# Fitting a nanobody to a strand and its neighbouring helices

How can a binder satisfy backbone groups that need hydrogen bonds, nonpolar side chains that prefer cover, and charges that are comfortable in water, all on one small surface? That is the problem at this site on the UPF0235 protein DCP37_16315, from Chloroflexota.

The target sequence: MAELQVRVTPRAKRNAIELDDDGRIRVRVTAVPERGKANAAVVALIAKTLGLSKRSIAVVRGHTSRDKLIAVDGMDRDEVLERLIG

The starting nanobody: QVQLQESGGGLVQAGGSLRLSCTTSGRTSNILAKSWFRQAPGEEREFVGAIAGPGGDTYYADSVKGRFTISRDNAKNTFYLQMNSLKTEDTAVYYCAASSILSTDLSSTEGAYWGQGTQVTVSS

Structure prediction before any mutation:
Amino acid sequence: MAELQVRVTPRAKRNAIELDDDGRIRVRVTAVPERGKANAAVVALIAKTLGLSKRSIAVVRGHTSRDKLIAVDGMDRDEVLERLIG
Amino acid sequence: QVQLQESGGGLVQAGGSLRLSCTTSGRTSNILAKSWFRQAPGEEREFVGAIAGPGGDTYYADSVKGRFTISRDNAKNTFYLQMNSLKTEDTAVYYCAASSILSTDLSSTEGAYWGQGTQVTVSS
């Protein structure tokens, strides 16, 4: 299981994942931040990007914060990063 | 930060094949998407295809699907466009691009670094 620290931008123009210059993960979602909608969109985007079920992905900390801790079941952190890097 | 250089362009007869290379250098450890675009004179730059995501999945514009193949060799910091069954309408300047942003719109140019372009000319 990997735990990912991500920064989330809700109400973005498009859904996207970025590795910034410091190697940090940023996630943009078009969803609004209210009522868990942004969290659901972040989970869906990460699951799609990694080729995993949404059930493998959970927000475990920072439910109301733009800085979130995301758990990925079934792979470790290095494996997640390797899959993101083309 | 990231420099890209295309090579392999040239003149080829219709029905022929050509392989383009894009060598990347500089800060490449945060690149999530690698792509090819092309631009014919007087036209907008057109998405050709991309390699991104888990396992190096590939995606192509409908106009080239089945004829063009994108691959990569990360040990050489190089990715490729294999162009088969070339048509005169494939004539264009081909650009490689690399981005730290993986968008659900794979034709997005946000955050892209670009090569200088290489001319491909397909004669009948």

All structures and outcomes here come from computation, and none from experiment. Each variant makes one substitution in the binder and is compared with the running best. Residues are numbered sequentially along each chain, without an antibody scheme, and CDR1 to CDR3 are the nanobody's recognition loops.

## 1. What does phenylalanine in place of Pro54 do?

Pro54, in CDR2, rests against the target's helical residues Thr49, Leu50 and Arg83. The variant scores far above the starting design and becomes the running best. Phe54 lies against Leu50, Gly51 and Arg83, where its broad ring probably covers more nonpolar surface than proline can.

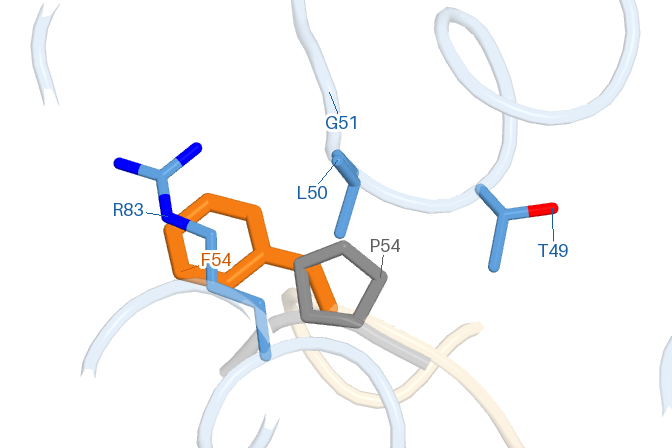
Phenylalanine (orange) in place of Pro54 (gray), with target Thr49, Leu50, Gly51 and Arg83 in blue. The close-ups each come from a single predicted structure, whose polar contacts are dashed; the text follows the consensus of the predictions, so the two can differ.

## 2. How does methionine in place of Leu102 fare?

Leu102, in CDR3, shares a backbone hydrogen bond with Ile17 of the target's strand. Methionine scores below the running best, so leucine stays. The backbone bond survives and Met102 reaches target Thr49, but that contact may not repay the cost of ordering a more flexible side chain.

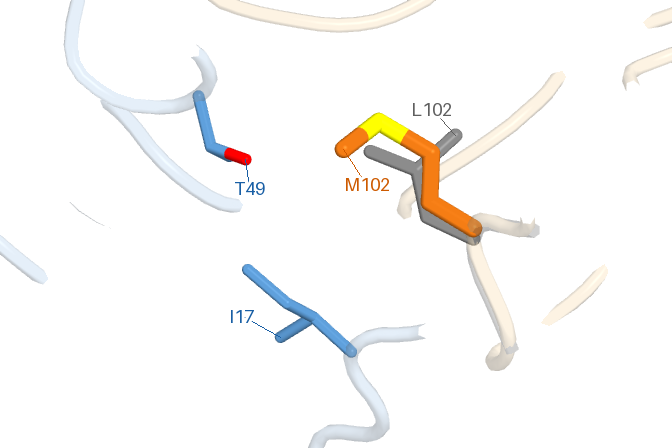
Methionine in place of Leu102, beside target Ile17 and Thr49.

## 3. What happens with valine in place of Thr104?

Thr104, in CDR3, sits against target Asn15 and bonds to its backbone through both main chain and hydroxyl. This variant scores far below the running best. Val104 keeps the packing and the main-chain bond. Since valine is nearly threonine's shape, the missing hydroxyl bond is the likely cause.

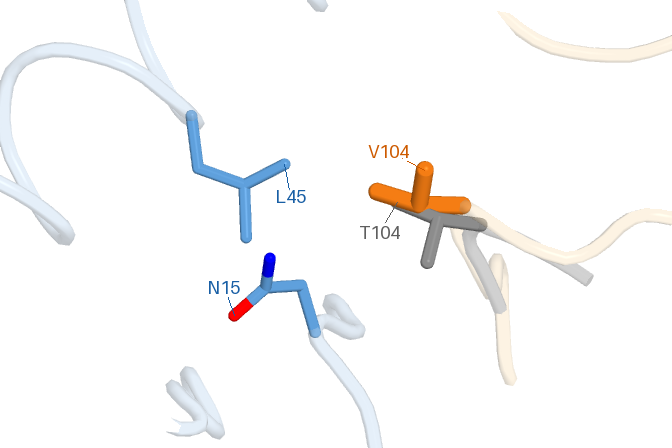
Valine in place of Thr104, with target Asn15 and Leu45.

## 4. What about arginine in place of Ser29?

Ser29, in CDR1, only grazes the target's Leu19 and Ile85. The variant scores about level with the running best and is not kept. Arg29 is just as peripheral, which may explain the tolerance. A salt bridge appears between binder Asp105 and target Arg14, without evident net benefit.

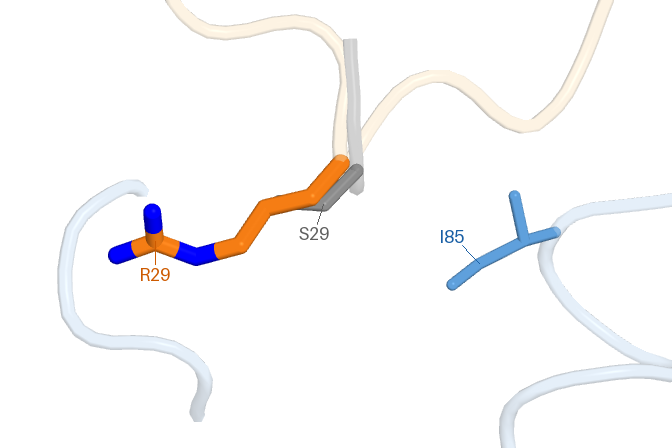
Arginine in place of Ser29, near target Ile85.

## 5. How does methionine in place of Phe54 compare?

The binder's Phe54 covers target Leu50, Gly51 and Arg83. With methionine, the design scores below the running best. Met54 still meets Leu50 and Arg83 and adds a backbone bond to the latter, but loses Gly51. A thin, flexible chain seems to cover this patch less well than a ring.

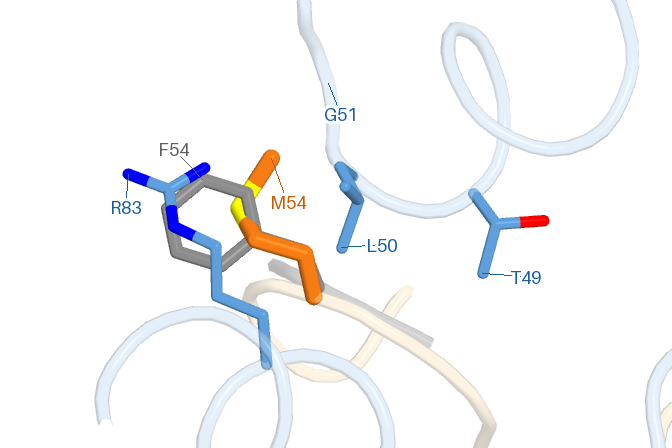
Methionine in place of Phe54, among target Thr49, Leu50, Gly51 and Arg83.

## 6. What follows from glutamate in place of Leu102?

The binder's Leu102 pairs its backbone with that of target Ile17. Glutamate scores far below the running best. No reliable arrangement of the complex emerges, so its contacts are unknown. A charge beside the paired backbones would plausibly lose water without gaining a partner.

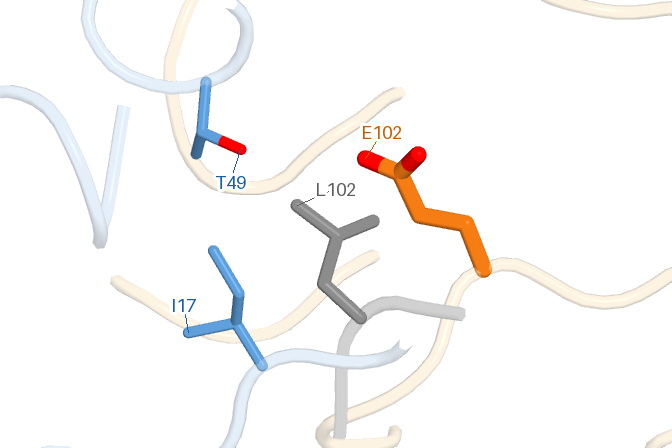
Glutamate in place of Leu102, laid onto the earlier design's pose, with target Ile17 and Thr49.

## 7. What does isoleucine in place of Leu102 change?

This substitution keeps the size of the residue bonded to target Ile17 but moves its branch nearer the backbone. It scores below the running best. Ile102 only brushes Ile17, and binder Thr104 loses its packing against target Asn15. Leucine's shape, as well as its nonpolar character, appears to help seat the loop.

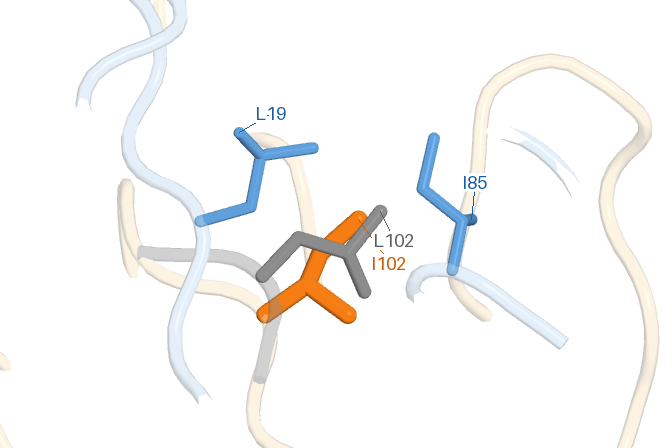
Isoleucine in place of Leu102, with the old binder laid onto the new pose near target Leu19 and Ile85.

## 8. How does tyrosine in place of Gly53 fare?

Gly53, in CDR2, makes only glancing contact with the target's Arg83 and Gly86. The variant scores far below the running best and cannot be placed on the target with confidence. There may be no room for a ring, or the loop may need a bend that glycine allows.

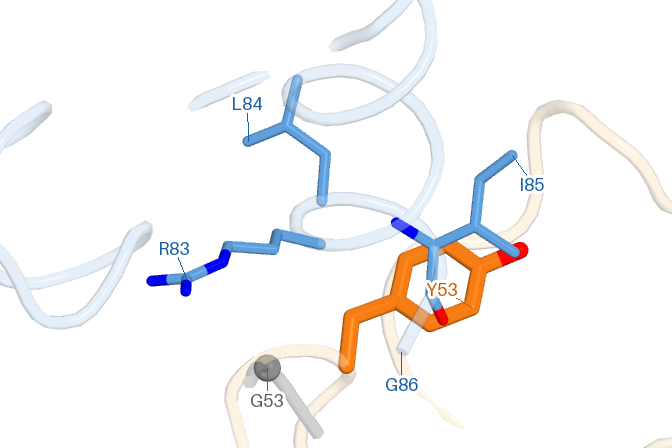
Tyrosine in place of Gly53, laid onto the earlier design's pose beside target Arg83 through Gly86.

## 9. What happens with glutamine in place of Glu110?

Glu110, in CDR3, forms a salt bridge with target Arg28. Glutamine scores far below the running best, leaving the modelled complex uncertain. Because it retains glutamate's size while dropping the charge, the result suggests that the charge pair is an important anchor.

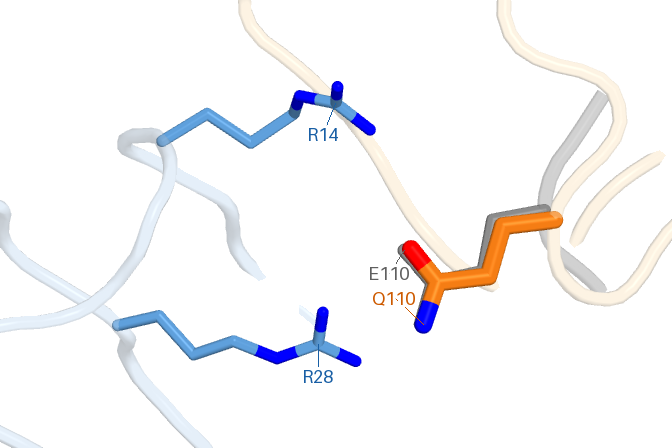
Glutamine in place of Glu110, laid onto the earlier design's pose, with target Arg14 and Arg28.

## 10. What about asparagine in place of Ser100?

In the running best, Ser100 of CDR3 only skims the target's Ile17, Glu18 and Leu19. This variant scores far above that design and is carried forward. Asn100 bonds to the backbone of Leu19 through both its main chain and its side chain, so its amide probably reaches where serine falls short. A salt bridge also appears between binder Asp57 and target Lys48 and may contribute.

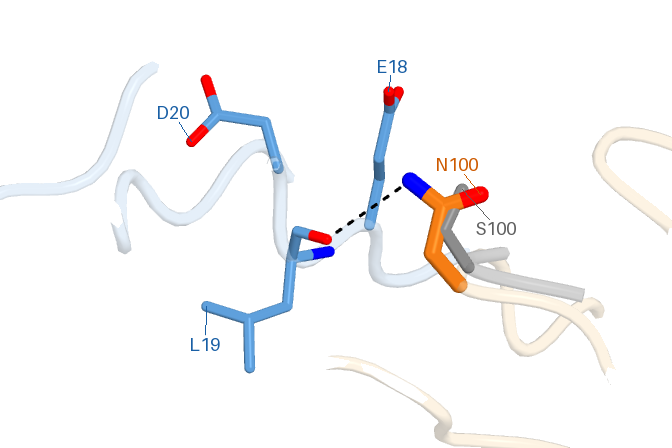
Asparagine in place of Ser100, along target Glu18, Leu19 and Asp20.

## 11. What does glycine in place of Asn100 do?

The binder's Asn100 holds the backbone of target Leu19 by hydrogen bonds. With glycine, the design scores far below the running best and has no dependable placement. Removing the amide and loosening the main chain could both undermine pairing with the strand.

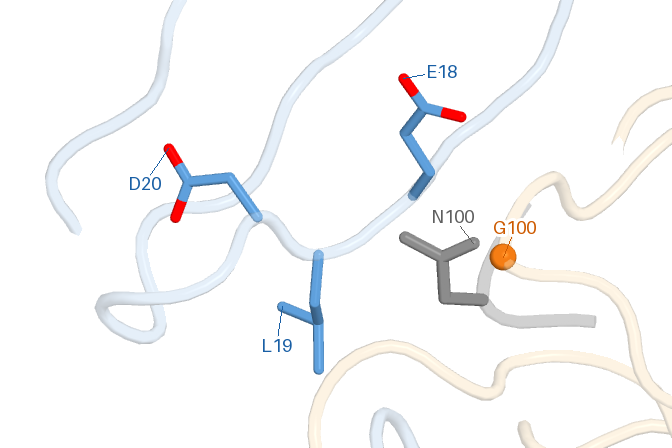
Glycine in place of Asn100, with target Glu18, Leu19 and Asp20.

## 12. How does asparagine in place of Ser103 compare?

Ser103, in CDR3, lightly touches the target's Arg14, Asn15 and Ala16. The variant and the running best score about the same, and serine stays. Both Asn103 and binder Asp105 now lean on Arg14, but these added contacts apparently bring little net gain.

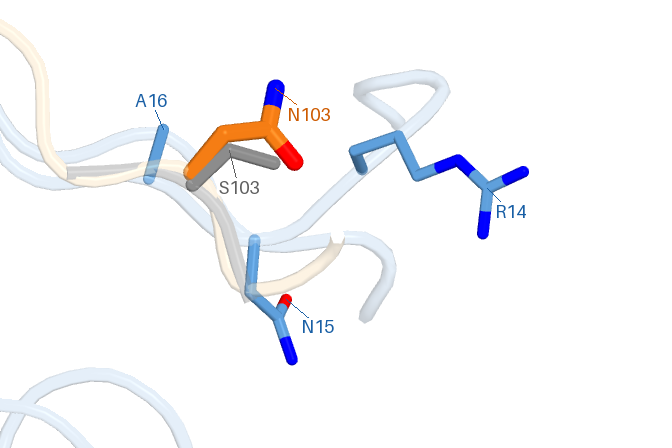
Asparagine in place of Ser103, near target Arg14, Asn15 and Ala16.

## 13. What follows from methionine in place of Ser103?

The same serine, at the fringe of target Arg14, Asn15 and Ala16, gives way to a long nonpolar chain. The result scores far below the running best. Met103 rests on Arg14, and binder Asn100 gains a hydrogen bond to target Glu18. However, the binder loses the Thr104 hydroxyl bond to Asn15 and the Asp57 salt bridge to target Lys48. Accommodating methionine seems to shift the interface at the expense of more useful contacts.

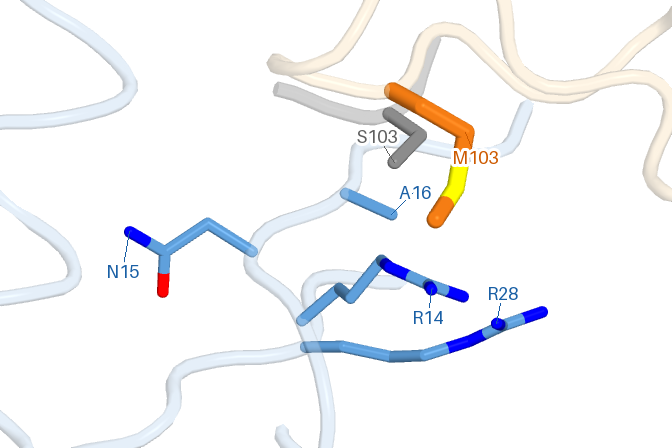
Methionine in place of Ser103, with target Arg14, Asn15, Ala16 and Arg28.

## 14. What does alanine in place of Asp105 change?

Asp105, in CDR3, makes a salt bridge with target Arg14 in the running best. Alanine scores far below that design, and no trustworthy complex is predicted. The lost charge pair is a plausible cause, though its appearance in variant 4 brings no gain, so aspartate may also support the loop's shape.

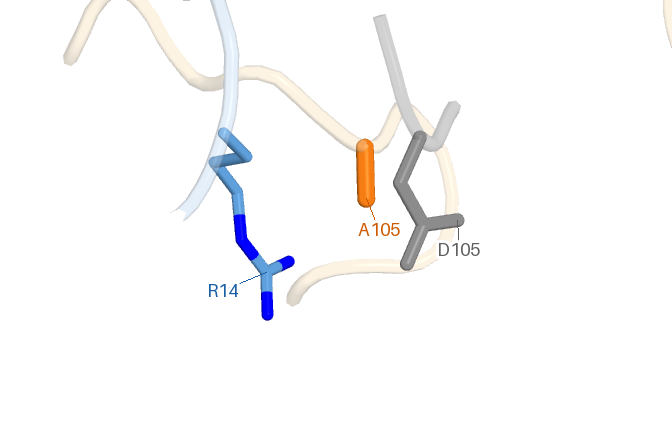
Alanine in place of Asp105, laid onto the earlier design's pose beside target Arg14.

## 15. How does serine in place of Thr104 fare?

The binder's Thr104 nestles against target Asn15, with main chain and hydroxyl bonded to its backbone. Serine scores above the running best and is kept. All those contacts persist, and binder Asp105 gains packing against target Arg14. Taken with the valine variant, this suggests that the hydroxyl matters, while dropping the methyl lets the loop settle better.

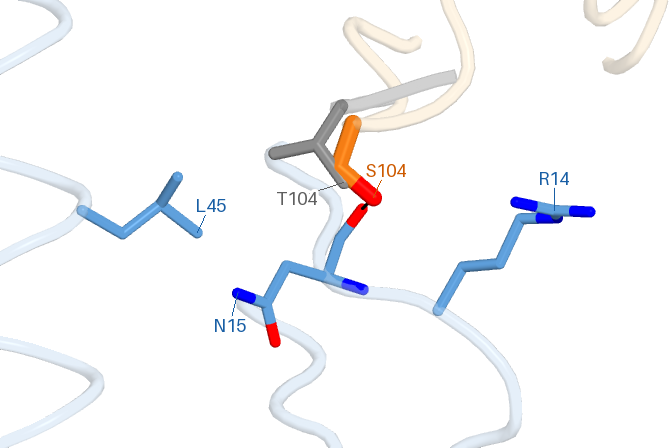
Serine in place of Thr104, with target Arg14, Asn15 and Leu45.

## 16. What happens with glutamate in place of Phe54?

The binder's Phe54 now shares a backbone bond with target Thr49 and lies against Leu50 and Arg83. The variant scores far below the running best, with its position on the target unresolved. Despite the nearby arginine, this patch probably rewards nonpolar cover more than an opposite charge.

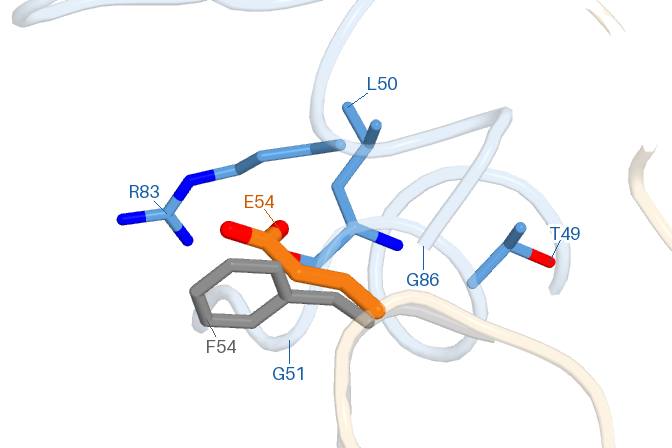
Glutamate in place of Phe54, laid onto the earlier design's pose near target Thr49, Leu50 and Arg83.

## 17. What about arginine in place of Gly55?

Gly55, in CDR2, has no lasting contact with the target. Arginine scores roughly even with the running best and is not adopted. Arg55 touches target Gly51 and bonds to its backbone, and binder Phe54 also reaches Gly51. The added contacts do not explain why the outcome is unchanged.

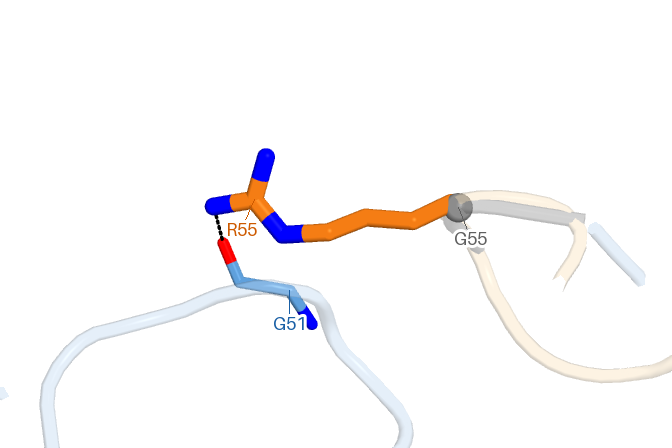
Arginine in place of Gly55, beside target Gly51.

## 18. How does leucine in place of Phe54 compare?

The binder's Phe54 covers target Leu50 and Arg83 while its backbone bonds to Thr49. Leucine scores below the running best. Leu54 meets Arg83 through packing and a backbone bond but gives up Thr49 and Leu50, while binder Leu32 gains contact with target Ile85. Like methionine, it appears an incomplete substitute for the broad ring.

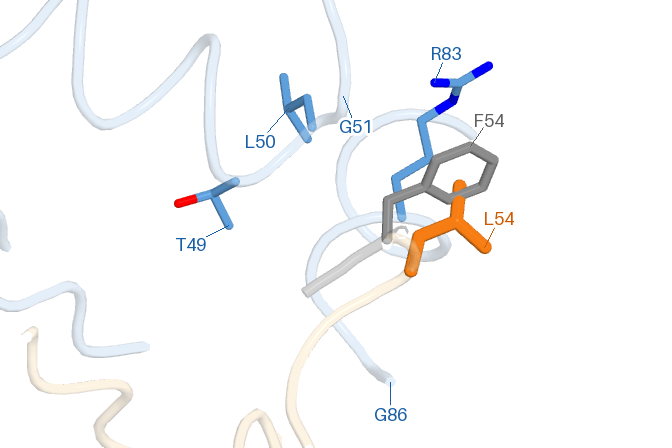
Leucine in place of Phe54, among target Thr49, Leu50, Gly51, Arg83 and Gly86.

## 19. What does phenylalanine in place of Ile31 do?

Ile31, in CDR1, has only a faint contact with target Ile85. The variant scores far below the running best and yields no convincing arrangement of the complex. So slight a contact does not explain the loss, though the ring might disturb the binder's own loop packing.

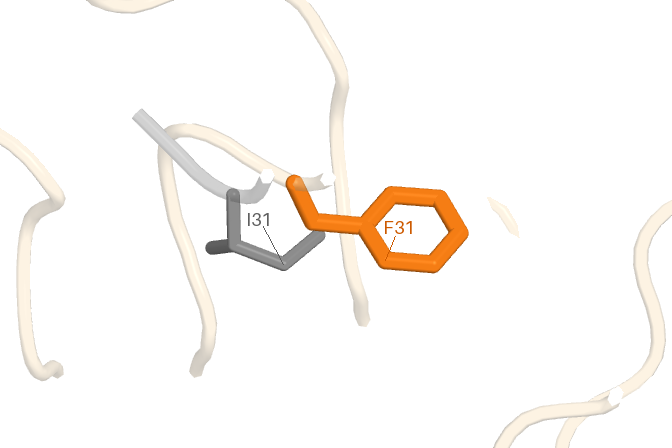
Phenylalanine in place of Ile31, with no target residue close enough to be drawn.

## What does this target want from a binder?

The best design overall carries phenylalanine in place of Pro54, asparagine in place of Ser100 and serine in place of Thr104. It scores far above the start, and its interface is predicted with confidence.

Its sequence: QVQLQESGGGLVQAGGSLRLSCTTSGRTSNILAKSWFRQAPGEEREFVGAIAGFGGDTYYADSVKGRFTISRDNAKNTFYLQMNSLKTEDTAVYYCAASNILSSDLSSTEGAYWGQGTQVTVSS

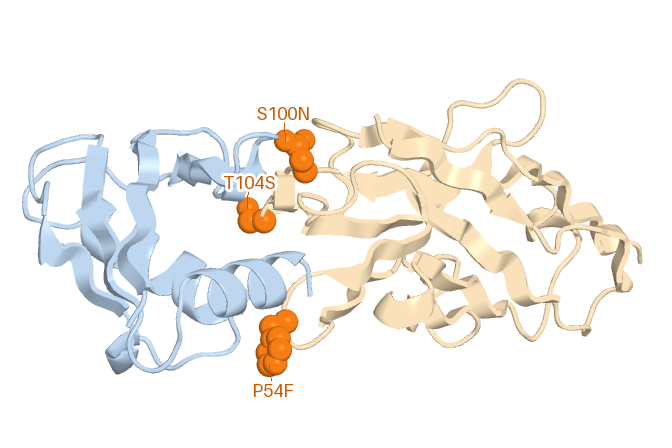
The whole final complex, with the target pale blue, the binder pale orange and side chains that differ from the start as orange spheres.

The predictions favor a CDR3 that pairs backbone to backbone with the target: binder Asn100 with Leu19, Leu102 with Ile17, and Ser104 with Asn15. Among the side chains tried, they prefer an amide at 100, leucine at 102 and a small hydroxyl-bearing residue at 104. They also favor acids at binder positions 105 and 110, facing target Arg14 and Arg28.

On the helices, predicted binding is best with an aromatic ring at binder position 54, over target Leu50 and Arg83. In CDR1, Leu32 covers target Ile17, Glu18, Leu19 and Leu84, while the binder's Arg27 and Asn30 engage target Asp21, although no variant tests these positions.

The predictions argue against glutamate at binder positions 54 or 102, glycine at 100, methionine at 103, large rings at 31 or 53, and removing the hydroxyl at 104 or the charge at 105 or 110. Arginine at 29 or 55 and asparagine at 103 are tolerated without benefit, so an extra modelled contact is not by itself a reason to keep a substitution.